The target is an acyl-CoA thioesterase from Actinomyces.

Target sequence: MSNSIAEETRAAKTGDPDPVEVALRWSDVDQYGHINNCAIMRLLEEARLRWLHRSGYFKDIAAVVASHQVTYLRPLYYSEEPALVTVAPILVRRGSFDLRHVIRDAGESEVARATTRLVLIDLETQRPQSLPDGLSSFLGSRI

Starting minibinder sequence: SSIFDFFDGKEDATLTVNQEGDKYTVKLEFKDGSSITFYLDADKKVYKIKNDADLSDDEVEKLYKEALPFI

Here is the predicted structure of the unmutated complex.
Amino acid sequence: MSNSIAEETRAAKTGDPDPVEVALRWSDVDQYGHINNCAIMRLLEEARLRWLHRSGYFKDIAAVVASHQVTYLRPLYYSEEPALVTVAPILVRRGSFDLRHVIRDAGESEVARATTRLVLIDLETQRPQSLPDGLSSFLGSRI
Amino acid sequence: SSIFDFFDGKEDATLTVNQEGDKYTVKLEFKDGSSITFYLDADKKVYKIKNDADLSDDEVEKLYKEALPFI
């Protein structure tokens, strides 16, 4: 009850209390028994896209990834339970924004962190464009 | 992956892969704050190594091979 309000306040300032759940696949397991690097990148992409779209402010928006930074903290093992990925904006510019991701395993251990810079493009002109005011305000309110 | 097995039980080591455009940087940072950094070109070929961890050439080569799957 009171925890819900505090969690929503923290999400607005530091992160999203409603993480994105991304299922793990046996086909993601490498020869060492770990979820492979390509799968980690898939988890990050799936999570940030679902997070952006469920916001309601990312409809009909095209963005390209300008940069990634991924820090691998510990192995991720297969589990029937999904990985939990929190997504939070950390910087908003006129035409781009940076998202922080944290991947946790079923035991809630942090397995990886990532920062991705996204640059908006206009689909008709294929040129960089400014963030719409709604998207910019939404992202800013979540820092 | 095998890089986690290499450092498991020794140090709190982390691996960071940074990609900006077609340039990659792969950094291994050990618990004592020392690090080794590999700089890769667009073909993922190493063109520079910064060894701040006082590792031997053989240890550096082993670490690079263990880091390849993360690139």

All structures and changes in binding described here came from prediction, not from measurement.

## Mutant 1: position 16

With serine in place of the binder's Thr16, predicted binding was reduced. Thr16, in the first strand, had rested against the target's Gln69 and hydrogen-bonded to its Thr71. The mutant could not be placed on the target with confidence, so its contacts were unknown. Serine keeps the hydroxyl but lacks threonine's methyl group and strong preference for strands, and either loss may have mattered. The starting design remained the running best.

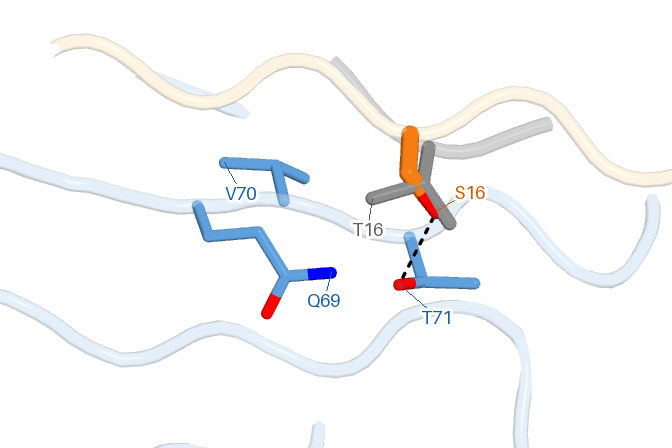
Serine in place of Thr16 near target Gln69, Val70 and Thr71, with the old side chain gray, the new one orange and target residues blue. Dashes in these pictures mark polar contacts in a single prediction; some don't hold up in repeat predictions, and the text doesn't count them.

## Mutant 2: positions 69 and 70

Histidine in place of Pro69 and methionine in place of Phe70, both in the binder's second helix, left predicted binding essentially unchanged. Pro69 had made a backbone hydrogen bond to target Asn37, whereas histidine found no lasting partner. Methionine lay against target Asn37 and Tyr72 as phenylalanine had, suggesting that a flexible hydrophobic chain could stand in for the ring. Neither swap was kept.

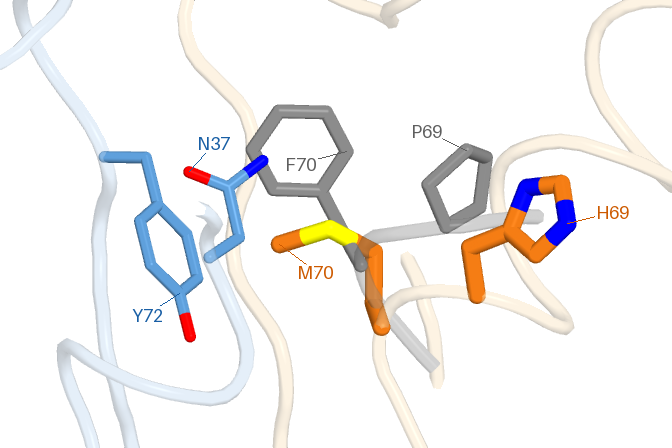
Histidine in place of Pro69 and methionine in place of Phe70, with target Asn37 and Tyr72.

## Mutant 3: position 14

Alanine in place of Thr14 was predicted to stabilize the complex. Both residues, in the binder's first strand, only grazed target Thr71, Tyr72 and Leu73, so the contacts did not explain the gain. A smaller side chain may simply have been easier to accommodate at this edge. The mutant became the running best.

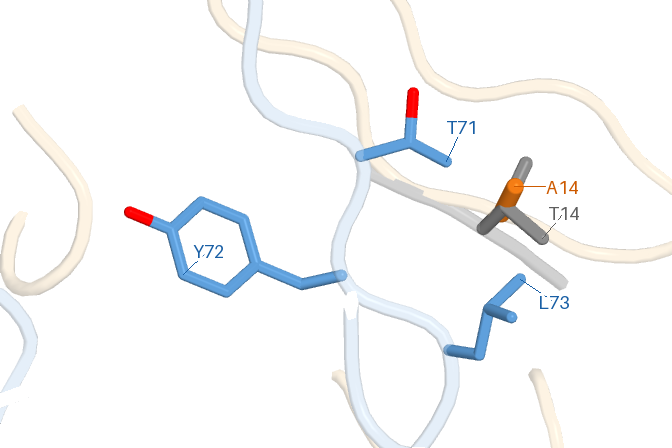
Alanine in place of Thr14, beside target Thr71, Tyr72 and Leu73.

## Mutant 4: positions 4 and 70

This mutant carried tyrosine in place of both Phe4 and Phe70, and predicted binding stayed about the same. In the running best, Phe4 of the first helix lay against target His34, Leu73, Arg74 and Pro75; tyrosine kept these neighbors and added Tyr72. At binder position 70, the ring still met target Tyr72, while a backbone hydrogen bond to Asn37 gave way to packing. Both sites apparently had room for a hydroxyl, but the pair offered no advantage and was set aside.

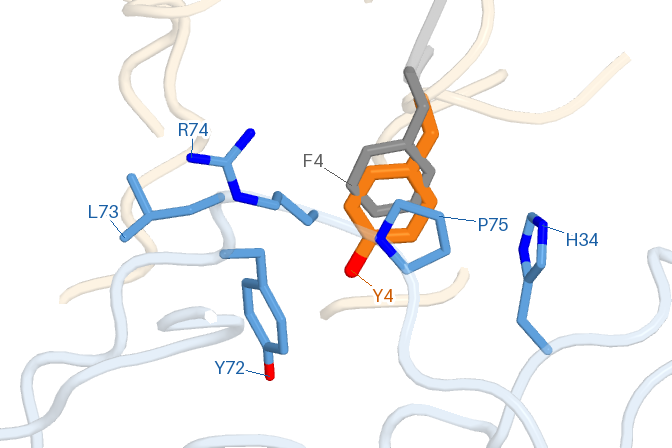
Tyrosine in place of Phe4, with target His34, Tyr72, Leu73, Arg74 and Pro75.

## Mutant 5: positions 4 and 7

With lysine in place of Phe4 and threonine in place of Phe7, the binder was predicted to bind more weakly. Phe4 had covered target His34 and Leu73 through Pro75, while Phe7 had brushed Tyr72 and Leu73. Neither replacement held a steady contact. Removing the rings probably deprived the first helix of its hydrophobic face, although the cost could not be divided between the swaps. Both were discarded.

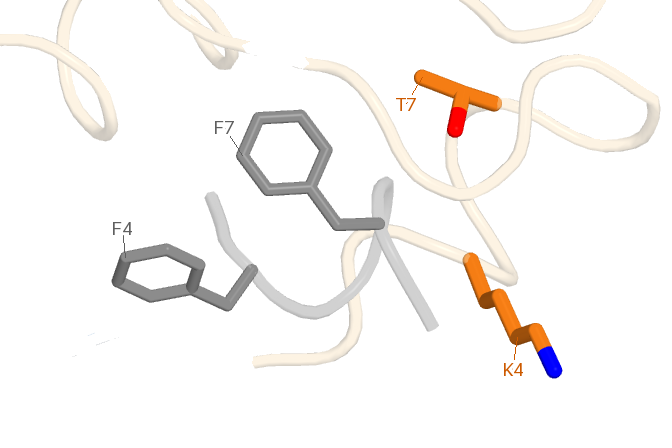
Lysine in place of Phe4 and threonine in place of Phe7, with the old binder overlaid on the new pose and no target residue near enough to draw.

## Mutant 6: position 23

Glutamate in place of Lys23 made no appreciable difference to predicted binding. This position in the binder's second strand had no persistent contact with the target before or after, which probably explained why even a charge reversal was tolerated. Lysine stayed.

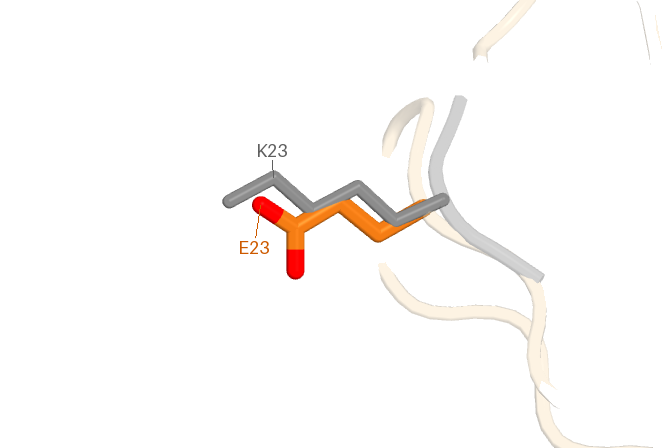
Glutamate in place of Lys23, with no target residue close enough to show.

## Mutant 7: positions 17 and 20

Histidine in place of Val17, together with aspartate in place of Glu20, was predicted to destabilize the complex. Binder residue 17 kept its backbone hydrogen bond with target Val70, and residue 20 still leaned on target Ser67, so no lost contact accounted for the result. Both newcomers favor strands less than the residues they replaced, which may have unsettled the first strand. The running best stood.

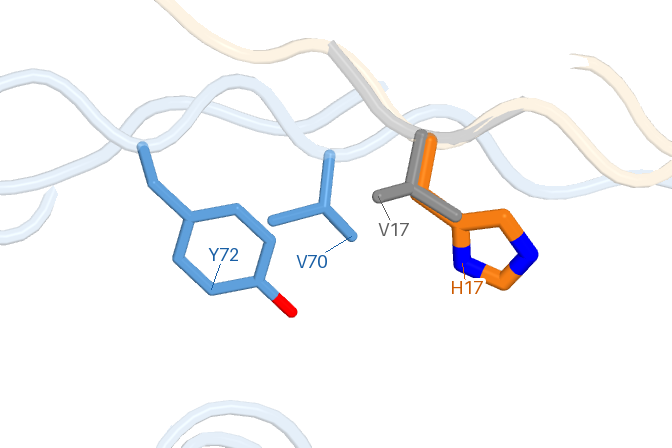
Histidine in place of Val17, with target Val70 and Tyr72.

## Mutant 8: position 19

Predicted binding was effectively unchanged by serine in place of Gln19. Both residues paired with target His68 through a hydrogen bond between backbones. Such a bond does not involve the side chain, which likely explained why a shorter one served equally well. The swap was not adopted.

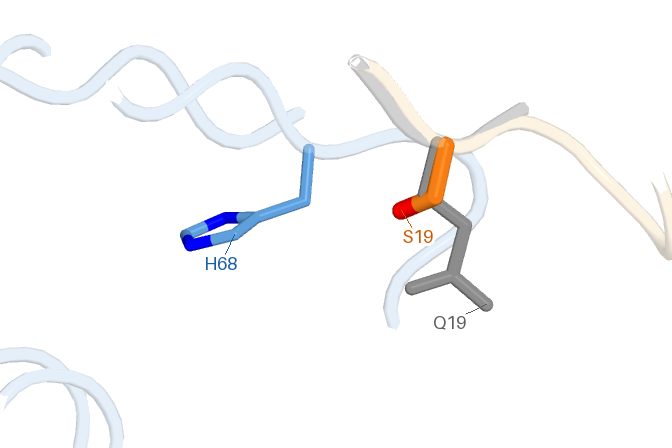
Serine in place of Gln19, opposite target His68.

## Mutant 9: position 15

Phenylalanine in place of Leu15 reduced predicted binding. Like leucine, it hydrogen-bonded to the backbone of target Tyr72 and pressed against that residue. Elsewhere, however, binder Pro69 lost its backbone hydrogen bond to target Asn37, and binder Phe70 lost contact with Tyr72. The rigid, bulky ring may have crowded the second helix away from the target. Leucine was retained.

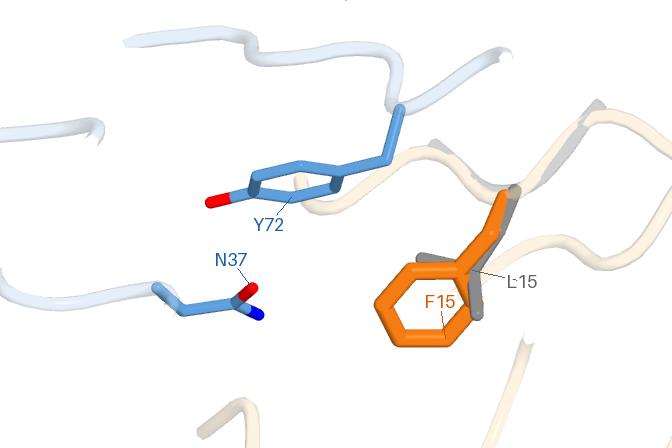
Phenylalanine in place of Leu15, with target Asn37 and Tyr72.

## Mutant 10: positions 15 and 19

A mutant with alanine in place of Leu15 and lysine in place of Gln19 was predicted to bind more weakly. Both backbone hydrogen bonds survived, and lysine added packing against target His68, but alanine no longer nestled against target Tyr72. The binder shifted, parting its Pro69 from target Asn37 and its Phe70 from Tyr72. A gap left by alanine was a plausible cause, though lysine could have contributed. Neither swap was carried forward.

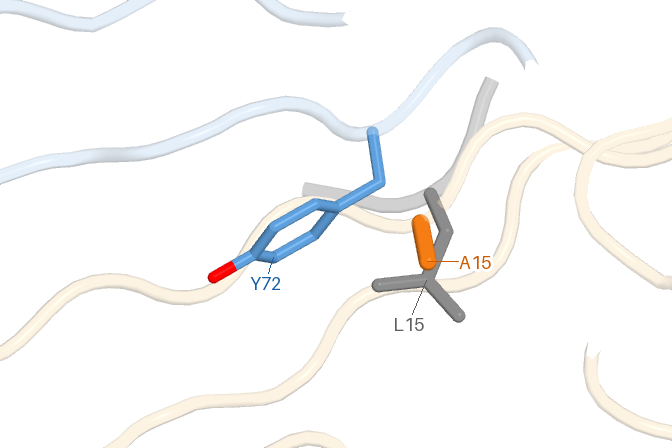
Alanine in place of Leu15, beside target Tyr72.

## Mutant 11: positions 69 and 70

Lysine in place of Pro69 and tyrosine in place of Phe70 improved predicted binding. Proline's backbone hydrogen bond to target Asn37 was exchanged for a hydrogen bond from lysine to target Tyr32, in a loop. The new tyrosine packed against target Asn37 and Tyr72, where phenylalanine had hydrogen-bonded to the former through its backbone and touched the latter. Lysine's reach and better fit to a helix may have helped, but neither swap was tested alone. Both joined Ala14 in the running best.

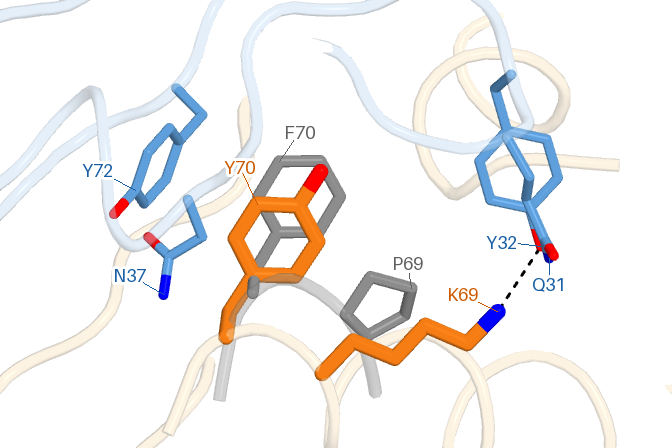
Lysine in place of Pro69 and tyrosine in place of Phe70, with target Gln31, Tyr32, Asn37 and Tyr72.

## Mutant 12: positions 4 and 20

With isoleucine in place of Phe4 and glutamine in place of Glu20, predicted binding was greatly reduced. Phenylalanine had spanned target Tyr72 through Pro75, but isoleucine reached only Pro75. Glutamine merely skimmed target Ala66 and Ser67, whereas glutamate had sat against Ser67. Binder Ser1 and Ser2 also lost their hold on target Tyr32, and a new hydrogen bond from binder Asp5 to target His34 evidently did not compensate. Hydrophobicity without a broad ring may have been insufficient at position 4, though the swap at position 20 clouded that inference. The pair was dropped.

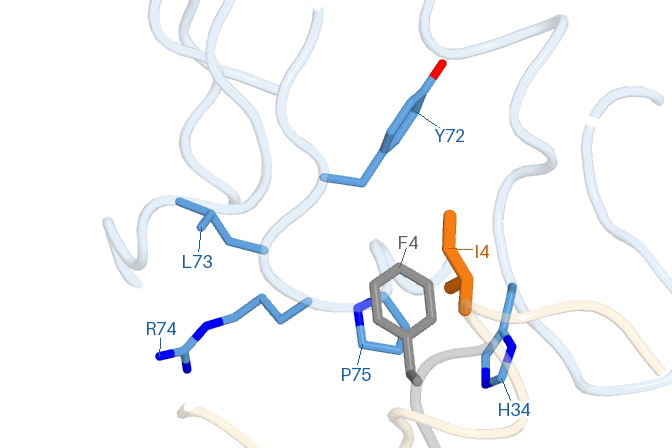
Isoleucine in place of Phe4, with target His34, Tyr72, Leu73, Arg74 and Pro75.

## Mutant 13: positions 20 and 70

Asparagine in place of Glu20 and lysine in place of Tyr70 were together predicted to destabilize the complex severely. Asparagine preserved the contact with target Ser67. Lysine made a backbone hydrogen bond to target Asn37 but gave up tyrosine's packing against Asn37 and Tyr72. A charged chain was probably a poor substitute beside the target's aromatic ring, although losing Glu20 may also have hurt. The running best kept both residues.

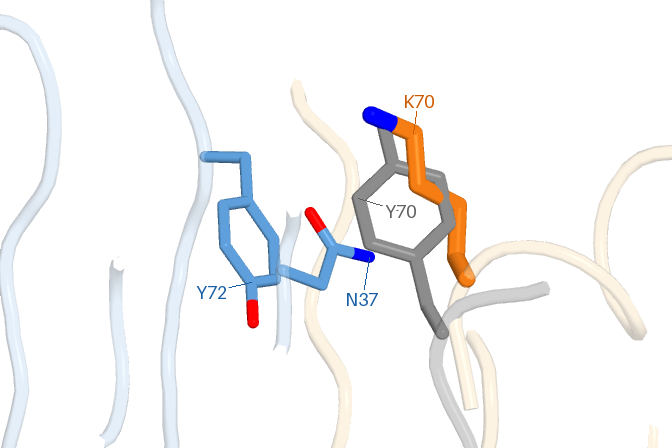
Lysine in place of Tyr70, near target Asn37 and Tyr72.

## Mutant 14: position 4

Tryptophan in place of Phe4 left predicted binding about where it was. The larger ring covered target Tyr72 through Pro75, as phenylalanine had, and extended to His34. This patch seemed to accept different aromatic residues without rewarding extra size. Phenylalanine remained.

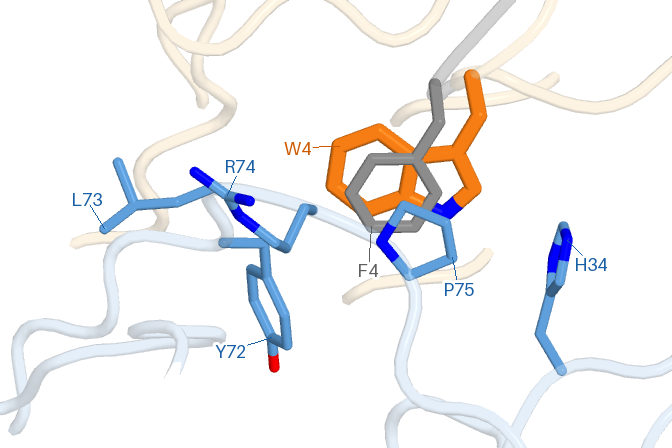
Tryptophan in place of Phe4, with target His34, Tyr72, Leu73, Arg74 and Pro75.

## Mutant 15: position 15

With methionine in place of Leu15, the binder was predicted to bind more tightly. Methionine preserved both the backbone hydrogen bond and the packing with target Tyr72, and binder Glu66 newly settled against target Tyr32. An unbranched, flexible chain may have filled the space while letting the second helix sit closer, a fit that neither phenylalanine nor alanine seemed to offer. This mutant took over as the running best.

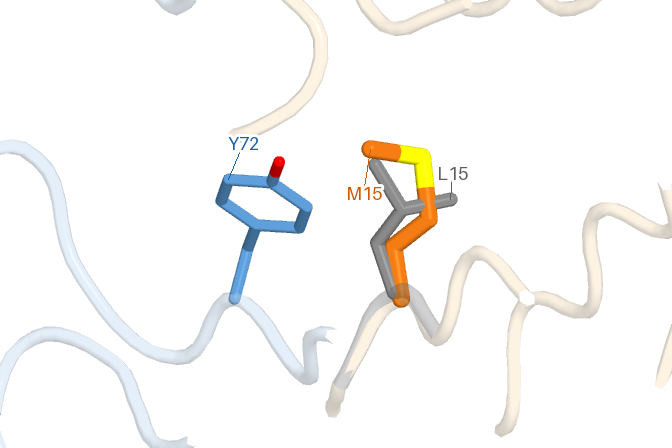
Methionine in place of Leu15, against target Tyr72.

## Mutant 16: position 55

Phenylalanine in place of Leu55 had little effect on predicted binding. Neither residue, in a binder loop, engaged the target consistently. The contact between binder Glu66 and target Tyr32 disappeared without a clear penalty, suggesting that it was not essential. The swap was left out.

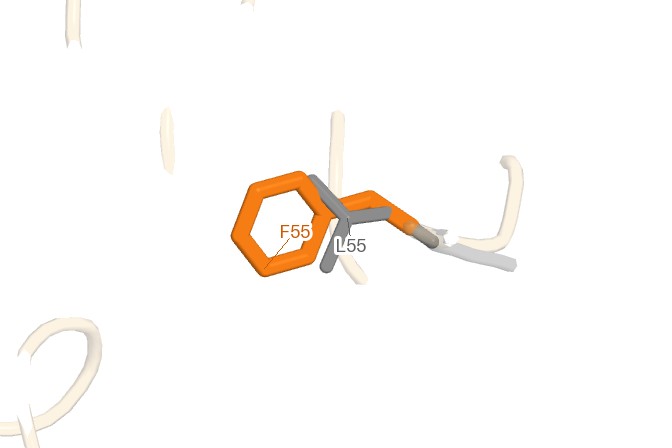
Phenylalanine in place of Leu55, with no target residue within drawing range.

## What the predictions favored

The best design overall was mutant 15, carrying Ala14, Met15, Lys69 and Tyr70. Its modelled interface was confident, and its predicted binding was greatly improved over the start.

Final sequence: SSIFDFFDGKEDAAMTVNQEGDKYTVKLEFKDGSSITFYLDADKKVYKIKNDADLSDDEVEKLYKEALKYI

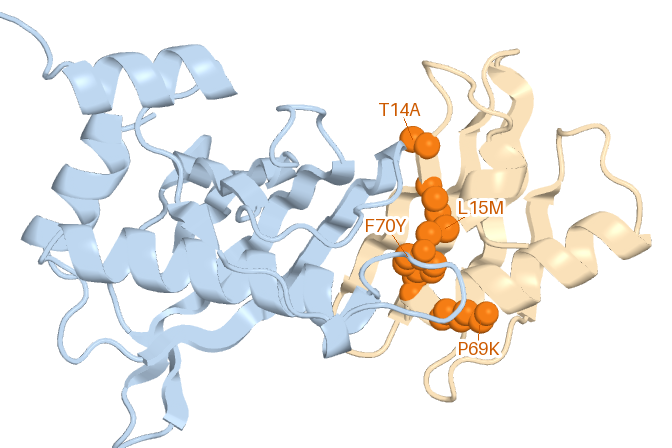
The final complex, with the target pale blue, the binder pale orange and side chains that differ from the start as orange spheres.

The predictions favored a binder strand paired with the target's strand, joining the backbones of binder Met15, Val17 and Gln19 to target Tyr72, Val70 and His68. Along it, they preferred alanine to threonine at position 14, flexible methionine at 15, and threonine at 16 beside target Gln69 and Thr71. Position 19 tolerated serine. Val17 and Glu20 were safest left alone, although they were only changed in combination with another swap.

Around target Tyr72, the predictions favored an aromatic residue at binder position 4, extending over target Leu73 through Pro75, and an aromatic or methionine side chain at 70, next to target Asn37. Binder Phe7 rested on target Leu73, and Lys69 supplied a long hydrogen-bond donor for target Tyr32. The choices to avoid, some judged only from paired swaps, were lysine or isoleucine at position 4, lysine at 70, serine at 16, and either a bulky ring or a very small side chain at 15.